# Fitting a minibinder to a hydrophobic helix and its neighbouring loops

An exposed helix rich in leucine, methionine and phenylalanine offers few polar handles, so a binder has to recognise it largely by shape. This site, on a TadE/TadG family type IV pilus assembly protein from Sphingomonadaceae, combined such a helix with loops presenting more nonpolar side chains and open backbone groups. All structures and binding effects described here were computed, and none was measured in an experiment.

Target sequence: MGLKPLLAFARDSRGAAAAEMALVTPLLLGLMLSAFELGKYFMDEHVVAKAVRDSARYAARRSFSDFVDGGGNCAVDNDVQTKARNIARTGQIADGGTARLGYWTDPATIAVSVACDTSGSYTGIYTGNAAGAPVVTVSASVPYMPLLGSIGLDTGGMVLNAQSQAAVTGI

Starting minibinder, 66 residues: YYKMMAEGLREIAKLLPFASPALKKILKGFFRNVIWDAENEEDPDDPDVQEAKRLAQELLAELEAQ

Predicted starting complex, target first:
């Protein structure tokens, strides 16, 4: 009669169910946390991409004279750089705005540059324009702050990158 | 996103009793970061942001109380 404790064995399966949940739990949590990290990364990247587009549009509306320095060289006026960086980071021209991303605190992450094409060999609306056609580029390289990375993982080096170009219309 | 985050936090709450101590430590950090992100949102008063923040605060408090 070695089979009389069969009902007792059936009762022990409750412990196996708890052990099964303990084995599955790390996998499910790992997948869910990973999904939230990826979602956050792409959401913040879209914020940065919109920011540089808004900034480039602002810069493109500035006067042509803001893209020529006192020596006649192609350069971005300091006032334009400051205000373009403010629009990118905060959404407003004035200093002291609230950052679009809470960790986006350094205006130096935003670069504003200009290239003035004086060649008549390029096609488009600027063909033959002797004064050149200023094209402003706004770019950003924002260090990303991960949801998971500050909890004991080495999280250095993740960066949100975006760039936008606009031809200056000035008028 | 925060609506999906809130739903995910509700599911995480169901798994919490089965999480190892190491995994609970990771979850504490995650909840703190969710709270920080919610407080630094462009529109922190959004109902979805507030619900995700509330859930993260509740779960963090539970883990800290043991």
């Amino acid at each position: 009669m070695g089979l009389k404790p069969l009902l007792a064995f059936a009762r022990d399966s409750r412990g196996a169910a708890a052990a099964e949940m303990a084995l599955v739990t790390p996998l499910l949590l790992g997948l869910m946390l990973s999904a939230f990290e990826l979602g956050k990364y792409f959401m913040d990247e879209h914020v940065v991409a919109k920011a540089v587009r808004d900034s480039a549009r602002y810069a493109a509306r500035r006067s042509f004279s803001d893209f020529v320095d006192g020596g006649g060289n192609c350069a971005v006026d300091n006032d334009v750089q400051t205000k373009a960086r403010n629009i990118a980071r905060t959404g407003q021209i004035a200093d002291g705005g609230t950052a679009r991303l809470g960790y986006w605190t350094d205006p130096a992450t935003i670069a504003v540059s200009v290239a003035c094409d004086t060649s008549g060999s390029y096609t488009g609306i600027y063909t033959g324009n002797a004064a050149g056609a200023p094209v402003v580029t706004v770019s950003a390289s924002v260090p990303y702050m991960p949801l998971l990375g500050s909890i004991g993982l080495d999280t250095g080096g993740m960066v949100l990158n975006a760039q936008s170009q606009a031809a200056v219309t000035g008028i | 996103y925060y609506k999906m985050m809130a739903e995910g936090l509700r599911e995480i709450a169901k798994l919490l009793p089965f999480a190892s101590p190491a995994l609970k430590k990771i979850l504490k950090g995650f909840f703190r970061n969710v709270i920080w992100d919610a407080e630094n949102e462009e529109d922190p008063d959004d109902p979805d942001v507030q619900e995700a923040k509330r859930l993260a605060q509740e779960l963090l408090a539970e883990l800290e109380a043991q």

Each variant was built on the best design so far, called the parent sequence. Changes always refer to binder residues.

## 1. Glu42Lys

Relative to the parent sequence, Glu42Lys was predicted to bind about the same. The loop glutamate had no steady contact, whereas lysine hydrogen-bonded to the backbone of target Thr90 and Thr98. Competition from water may have limited the value of those bonds, and the change was not kept.

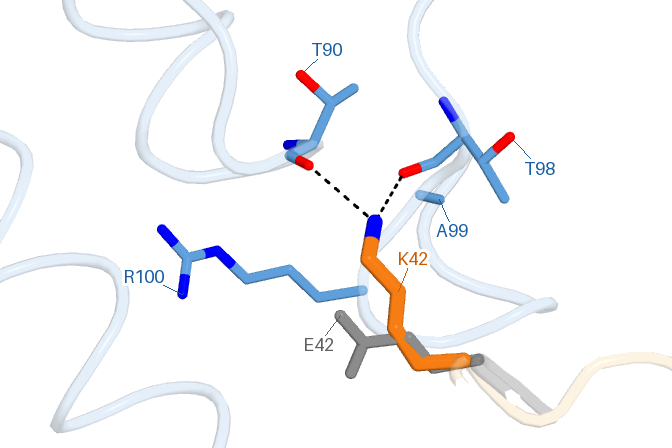
Glu42Lys, with the old side chain gray, the new one orange, and target Thr90, Thr98, Ala99 and Arg100 blue. Only one of the repeated predictions is pictured each time, with dashes for its possible hydrogen bonds; the text counts only contacts that most of the models share.

## 2. Met4Phe

The modelled interaction of the Met4Phe variant gained strength over the parent sequence. In binder helix 1, methionine had only grazed target Phe36, while phenylalanine packed against it, plausibly because a rigid ring offered a broader surface. The change was carried forward, although binder Phe30 lost contact with target Leu148.

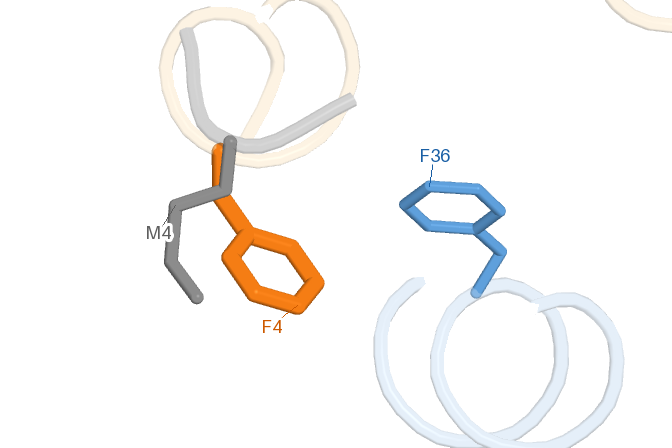
Met4Phe beside target Phe36.

## 3. Val34Tyr and Trp36Ser

With Val34Tyr and Trp36Ser, predicted binding came out weaker than for the parent sequence. In binder helix 2, tryptophan had rested against target Gly102, Tyr103 and Met145, and the small serine held none of them. Position 34 only brushed target Leu147 with either residue, and binder Phe30 regained target Leu148. Losing the indole was the likelier cause, though it was not tested alone.

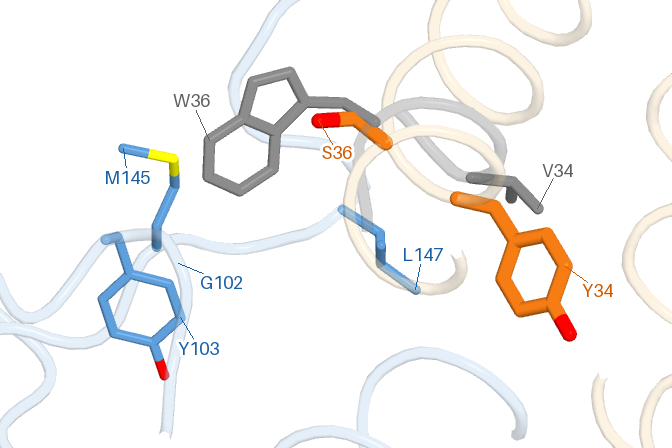
Trp36Ser and Val34Tyr with target Gly102, Tyr103, Met145 and Leu147.

## 4. Ile12Leu and Glu42Lys

Relative to the parent sequence, Ile12Leu with Glu42Lys was predicted to bind better. Leucine in helix 1 covered target Leu29 and Met32 as isoleucine had, and lysine again bonded to the backbone of target Thr90 and Thr98. Binder Phe30 recovered target Leu148, while binder Asn40 left target Gly102. Lysine alone had made little difference earlier, so the gain may have depended on the combination. Both changes were kept.

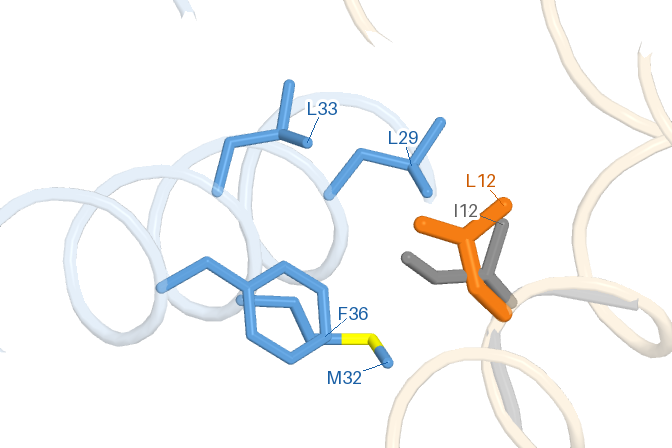
Ile12Leu among target Leu29, Met32, Leu33 and Phe36.

## 5. Leu27Asp

The computed interaction of the Leu27Asp variant lost much of the parent sequence's strength. Leucine in helix 2 had packed against target Leu33, but aspartate merely skimmed that residue and target Leu29. A carboxylate on this oily surface probably had to shed water without finding a polar partner.

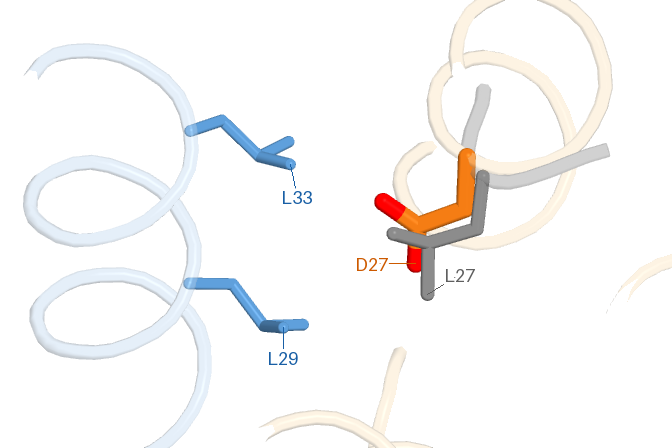
Leu27Asp beside target Leu29 and Leu33.

## 6. Phe18Thr

With Phe18Thr, modelled binding came out weaker than for the parent sequence. The ring in helix 1 had lain against target Met21 and Thr25. Threonine instead hydrogen-bonded to that same Thr25, which apparently did not repay the lost packing.

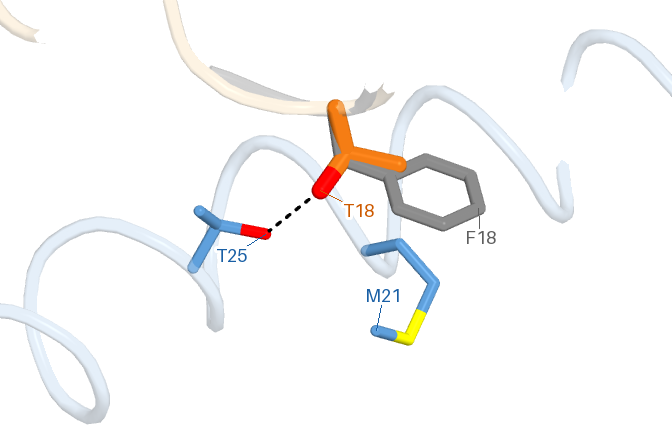
Phe18Thr with target Met21 and Thr25.

## 7. Met5Ile and Lys42Glu

Relative to the parent sequence, Met5Ile with Lys42Glu was predicted to bind far worse. Met5 in binder helix 1 had contacted target Phe36, and binder Lys42 had bonded to the backbone of target Thr90 and Thr98. The variant could not be placed reliably on the target, so its contacts offered no explanation, and neither change could be singled out.

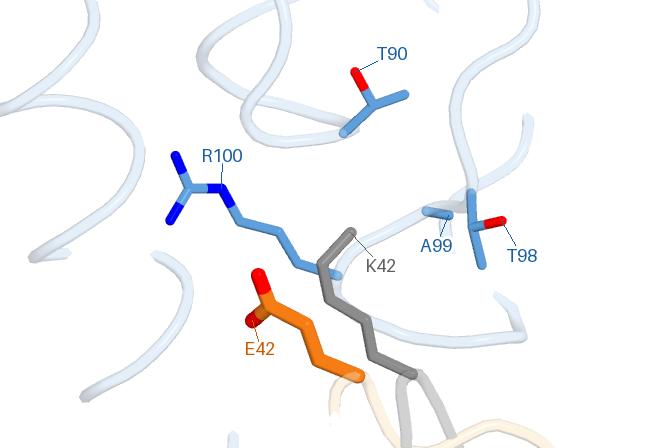
Lys42Glu with target Thr90, Thr98, Ala99 and Arg100.

## 8. Glu41Met

The predicted interaction of the Glu41Met variant gained greatly in strength over the parent sequence. Neither residue at this loop position touched the target steadily, although binder Leu9 newly packed against target Phe36. The local contacts did not explain the gain, which may have reflected altered loop conformation or charge. Met41 joined the parent sequence.

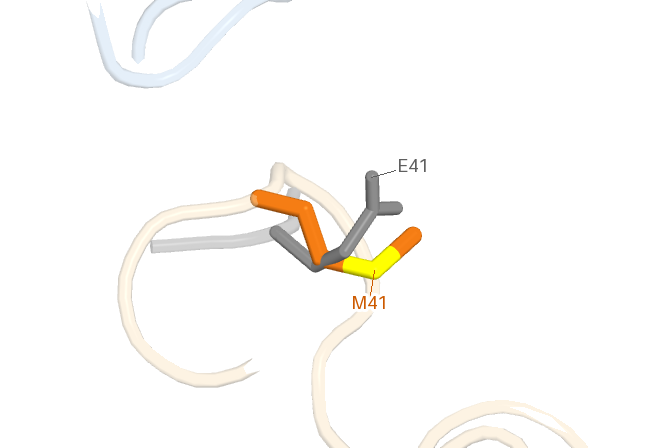
Glu41Met, with no target residue near enough to draw.

## 9. Leu9Ile and Asn33Asp

With Leu9Ile and Asn33Asp, computed binding came out far weaker than for the parent sequence. Position 9 in helix 1 still met target Phe36. In helix 2, aspartate stayed against target Leu147 but lost asparagine's hydrogen bond to its backbone. It bonded to target Ser150 instead, as did the backbone of binder Gly29. An amide can donate to a backbone carbonyl and a carboxylate cannot, which may have mattered, though the changes were not separated.

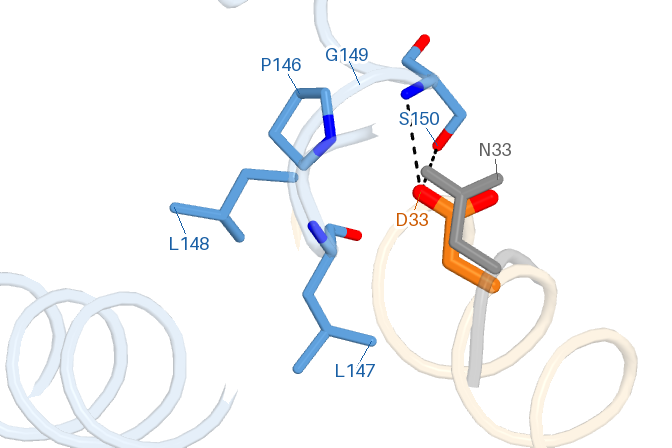
Asn33Asp beside target Pro146 through Ser150.

## 10. Phe30Asn

Relative to the parent sequence, Phe30Asn was expected to bind far worse. From helix 2, the ring had bridged Leu33 and Phe36 on the target helix and Leu147 and Leu148 on a target loop. Asparagine kept only Leu148 and added a backbone hydrogen bond to target Gly149, while binder Leu27 lost target Leu33. A small polar group seemed a poor filling for this hydrophobic junction.

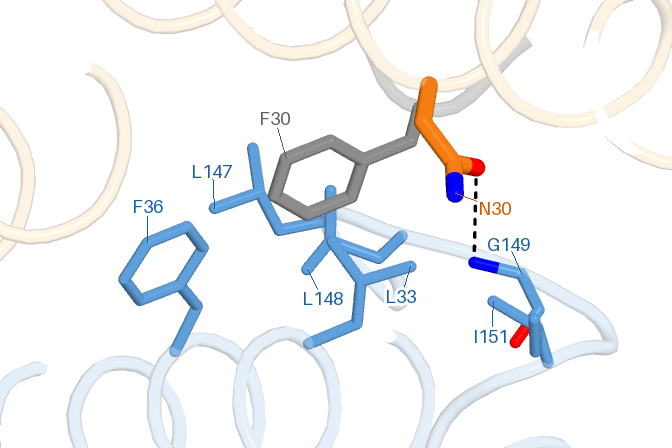
Phe30Asn among target Leu33, Phe36, Leu147, Leu148, Gly149 and Ile151.

## 11. Glu11Asp and Phe30Ile

The modelled interaction of the Glu11Asp and Phe30Ile variant lost strength against the parent sequence. Either acid in helix 1 scarcely reached target Met32. Isoleucine retained target Leu33 and Leu148 but gave up Phe36 and Leu147, and binder Leu27 again lost its packing. This suggested that reach mattered alongside hydrophobicity, although Glu11Asp may have contributed.

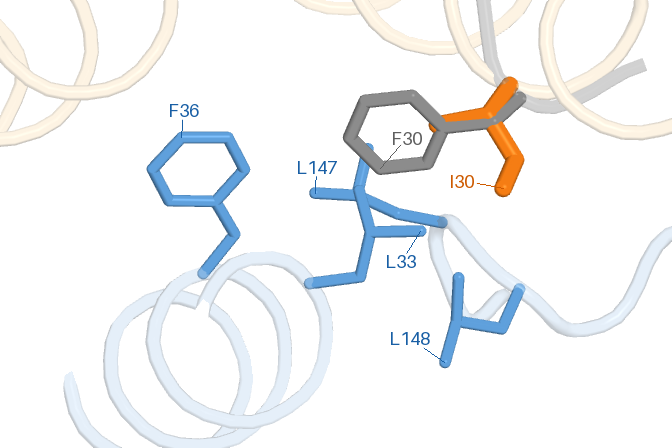
Phe30Ile with target Leu33, Phe36, Leu147 and Leu148.

## 12. Tyr2Phe and Phe30Val

With Tyr2Phe and Phe30Val, predicted binding came out weaker than for the parent sequence. Position 2 in helix 1 packed against target Met43 with or without its hydroxyl. Valine held only target Leu33, so the broken bridge to the target loop was the more plausible cause.

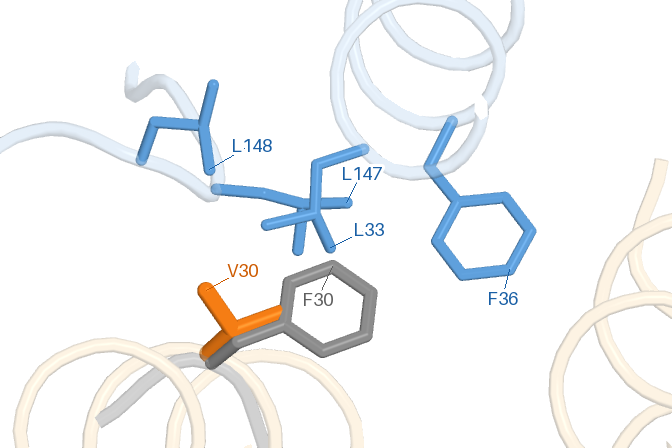
Phe30Val with target Leu33, Phe36, Leu147 and Leu148.

## 13. Asn33Leu and Trp36Gln

Relative to the parent sequence, Asn33Leu with Trp36Gln was predicted to bind far worse. Leucine could not replace the hydrogen bond to target Leu147 and only grazed it and Gly149. Glutamine lost tryptophan's hold on target Gly102, Tyr103 and Met145. Binder Asp37 picked up target Leu147, while binder Leu9 left target Phe36. Either change could have loosened the grip on the target loops.

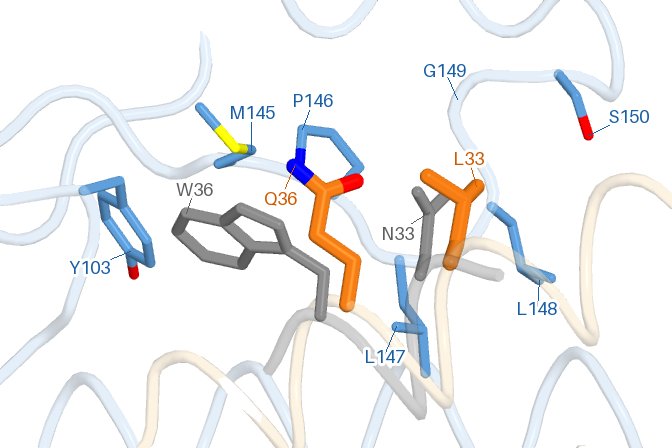
Asn33Leu and Trp36Gln with target Tyr103 and Met145 through Ser150.

## 14. Leu15Phe

The computed interaction of the Leu15Phe variant roughly kept the strength of the parent sequence. Phenylalanine in helix 1 preserved contact with target Leu28 and Leu29 and also reached Met21. There seemed to be room for a ring but little reward, and leucine stayed.

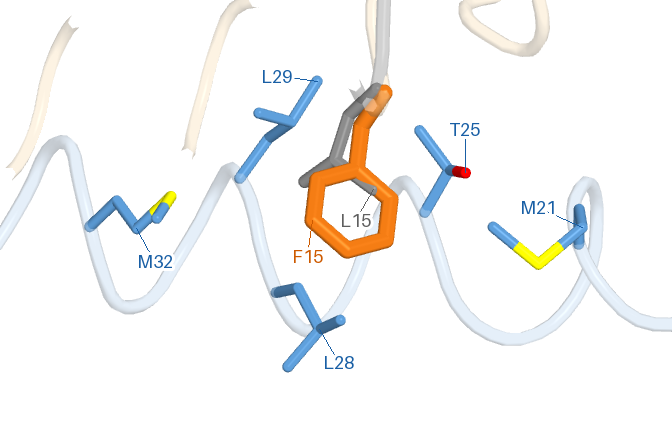
Leu15Phe among target Met21, Thr25, Leu28, Leu29 and Met32.

## 15. Leu23Val

With Leu23Val, modelled binding came out about equal to that of the parent sequence. Leucine in helix 2 had packed against target Pro26 and Leu29, whereas the shorter valine only brushed the latter. That packing apparently contributed little. The change was not adopted.

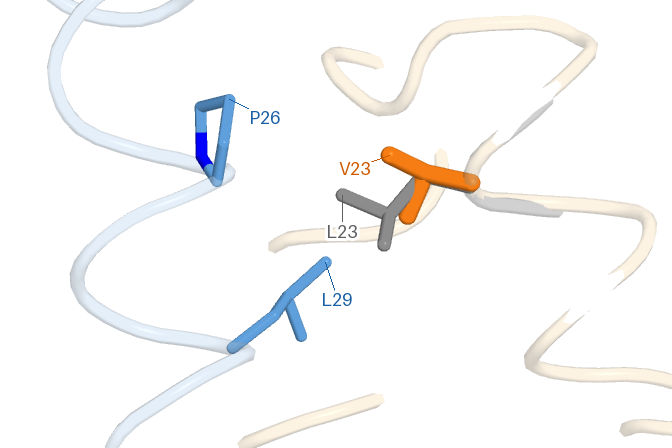
Leu23Val beside target Pro26 and Leu29.

## 16. Lys25Val

Relative to the parent sequence, Lys25Val was expected to bind much the same. Neither side chain at this helix 2 position made lasting contact, which may explain the tolerance. Binder Val34 gained packing against target Leu147 without evident benefit, and lysine was retained.

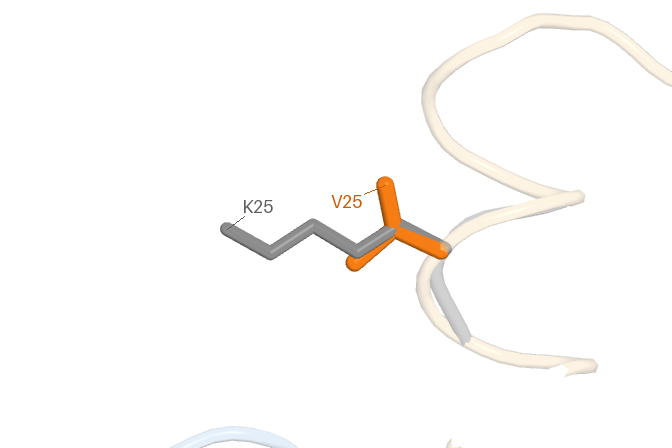
Lys25Val, with no target residue close enough to show.

## 17. Leu12Ile and Met41Ala

The predicted interaction of the Leu12Ile and Met41Ala variant lost a great deal of strength against the parent sequence. Position 12 still covered target Leu29 and Met32, and position 41 still lacked a steady partner. Elsewhere, binder Leu9 lost target Phe36, and binder Lys42 lost its bond to target Thr98, hinting at an indirect effect of one or both changes.

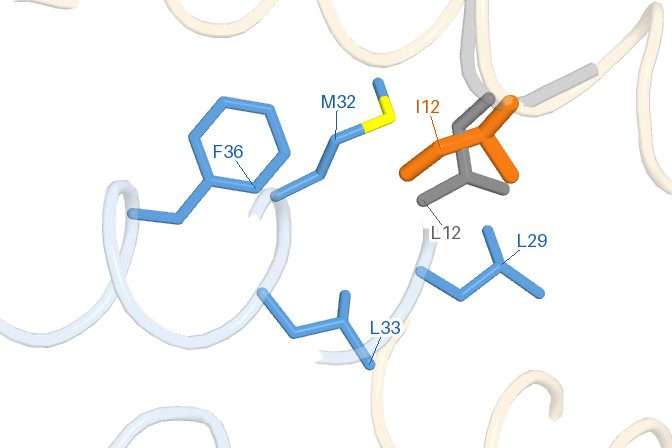
Leu12Ile, from the paired variant, with target Leu29, Met32, Leu33 and Phe36.

## 18. Leu12Ile

With Leu12Ile alone, computed binding came out about level with the parent sequence, which was retained. Packing against target Leu29 and Met32 persisted, and binder Leu9 again left target Phe36, so that contact appeared dispensable. The comparison pointed to Met41Ala as the main source of the preceding loss, perhaps through the positioning of neighbouring binder Lys42.

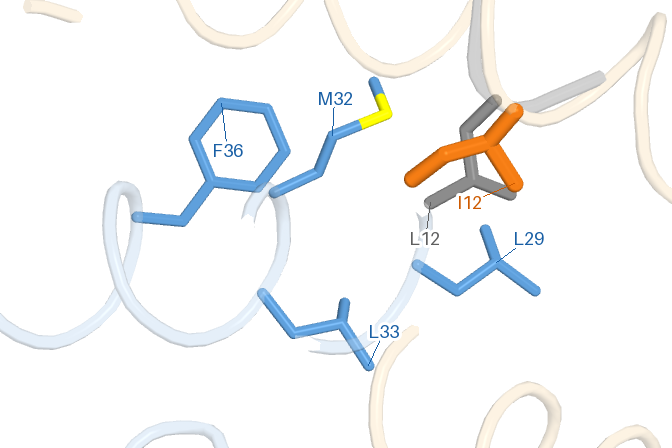
Leu12Ile alone, with target Leu29, Met32, Leu33 and Phe36.

## The final design and what this target wants

The best design was variant 8, carrying Met4Phe, Ile12Leu, Glu41Met and Glu42Lys. It was predicted to bind far better than the starting minibinder, with a confidently modelled interface.

Final sequence: YYKFMAEGLRELAKLLPFASPALKKILKGFFRNVIWDAENMKDPDDPDVQEAKRLAQELLAELEAQ

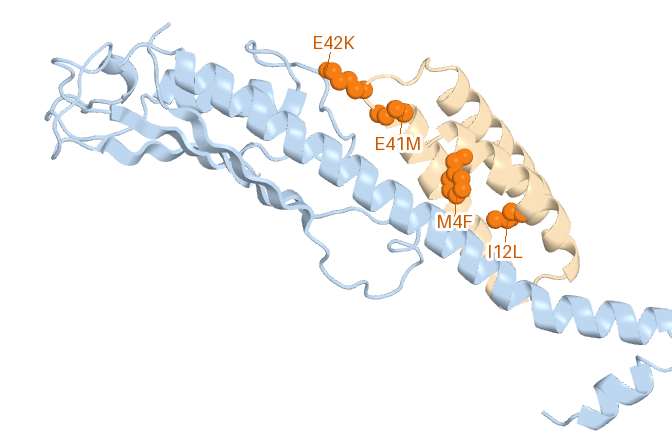
The final complex, with the target pale blue, the binder pale orange and the side chains that differ from the start as orange spheres.

Along the target helix, the predictions favored nonpolar cover from binder Phe4, Phe18 and Leu27, with binder Phe30 spanning the gap to the adjacent loop. Binder position 12 accepted leucine or isoleucine, 15 leucine or phenylalanine, and 23 leucine or valine. Binder Tyr1 and Asp37, the latter salt-bridged to target Lys40, sat in the interface but were never varied.

At the target loops, the favored designs had a hydrogen-bonding amide at binder position 33, a large aromatic at 36 and lysine at 42, though that support came from paired changes. Methionine was strongly favored at binder position 41 despite having no steady target contact.

The predictions argued against a charge at binder position 27, small polar residues at 18, 30 or 36, and shorter aliphatic side chains at 30. Where hydrophobic packing was traded for a new hydrogen bond, predicted binding fell.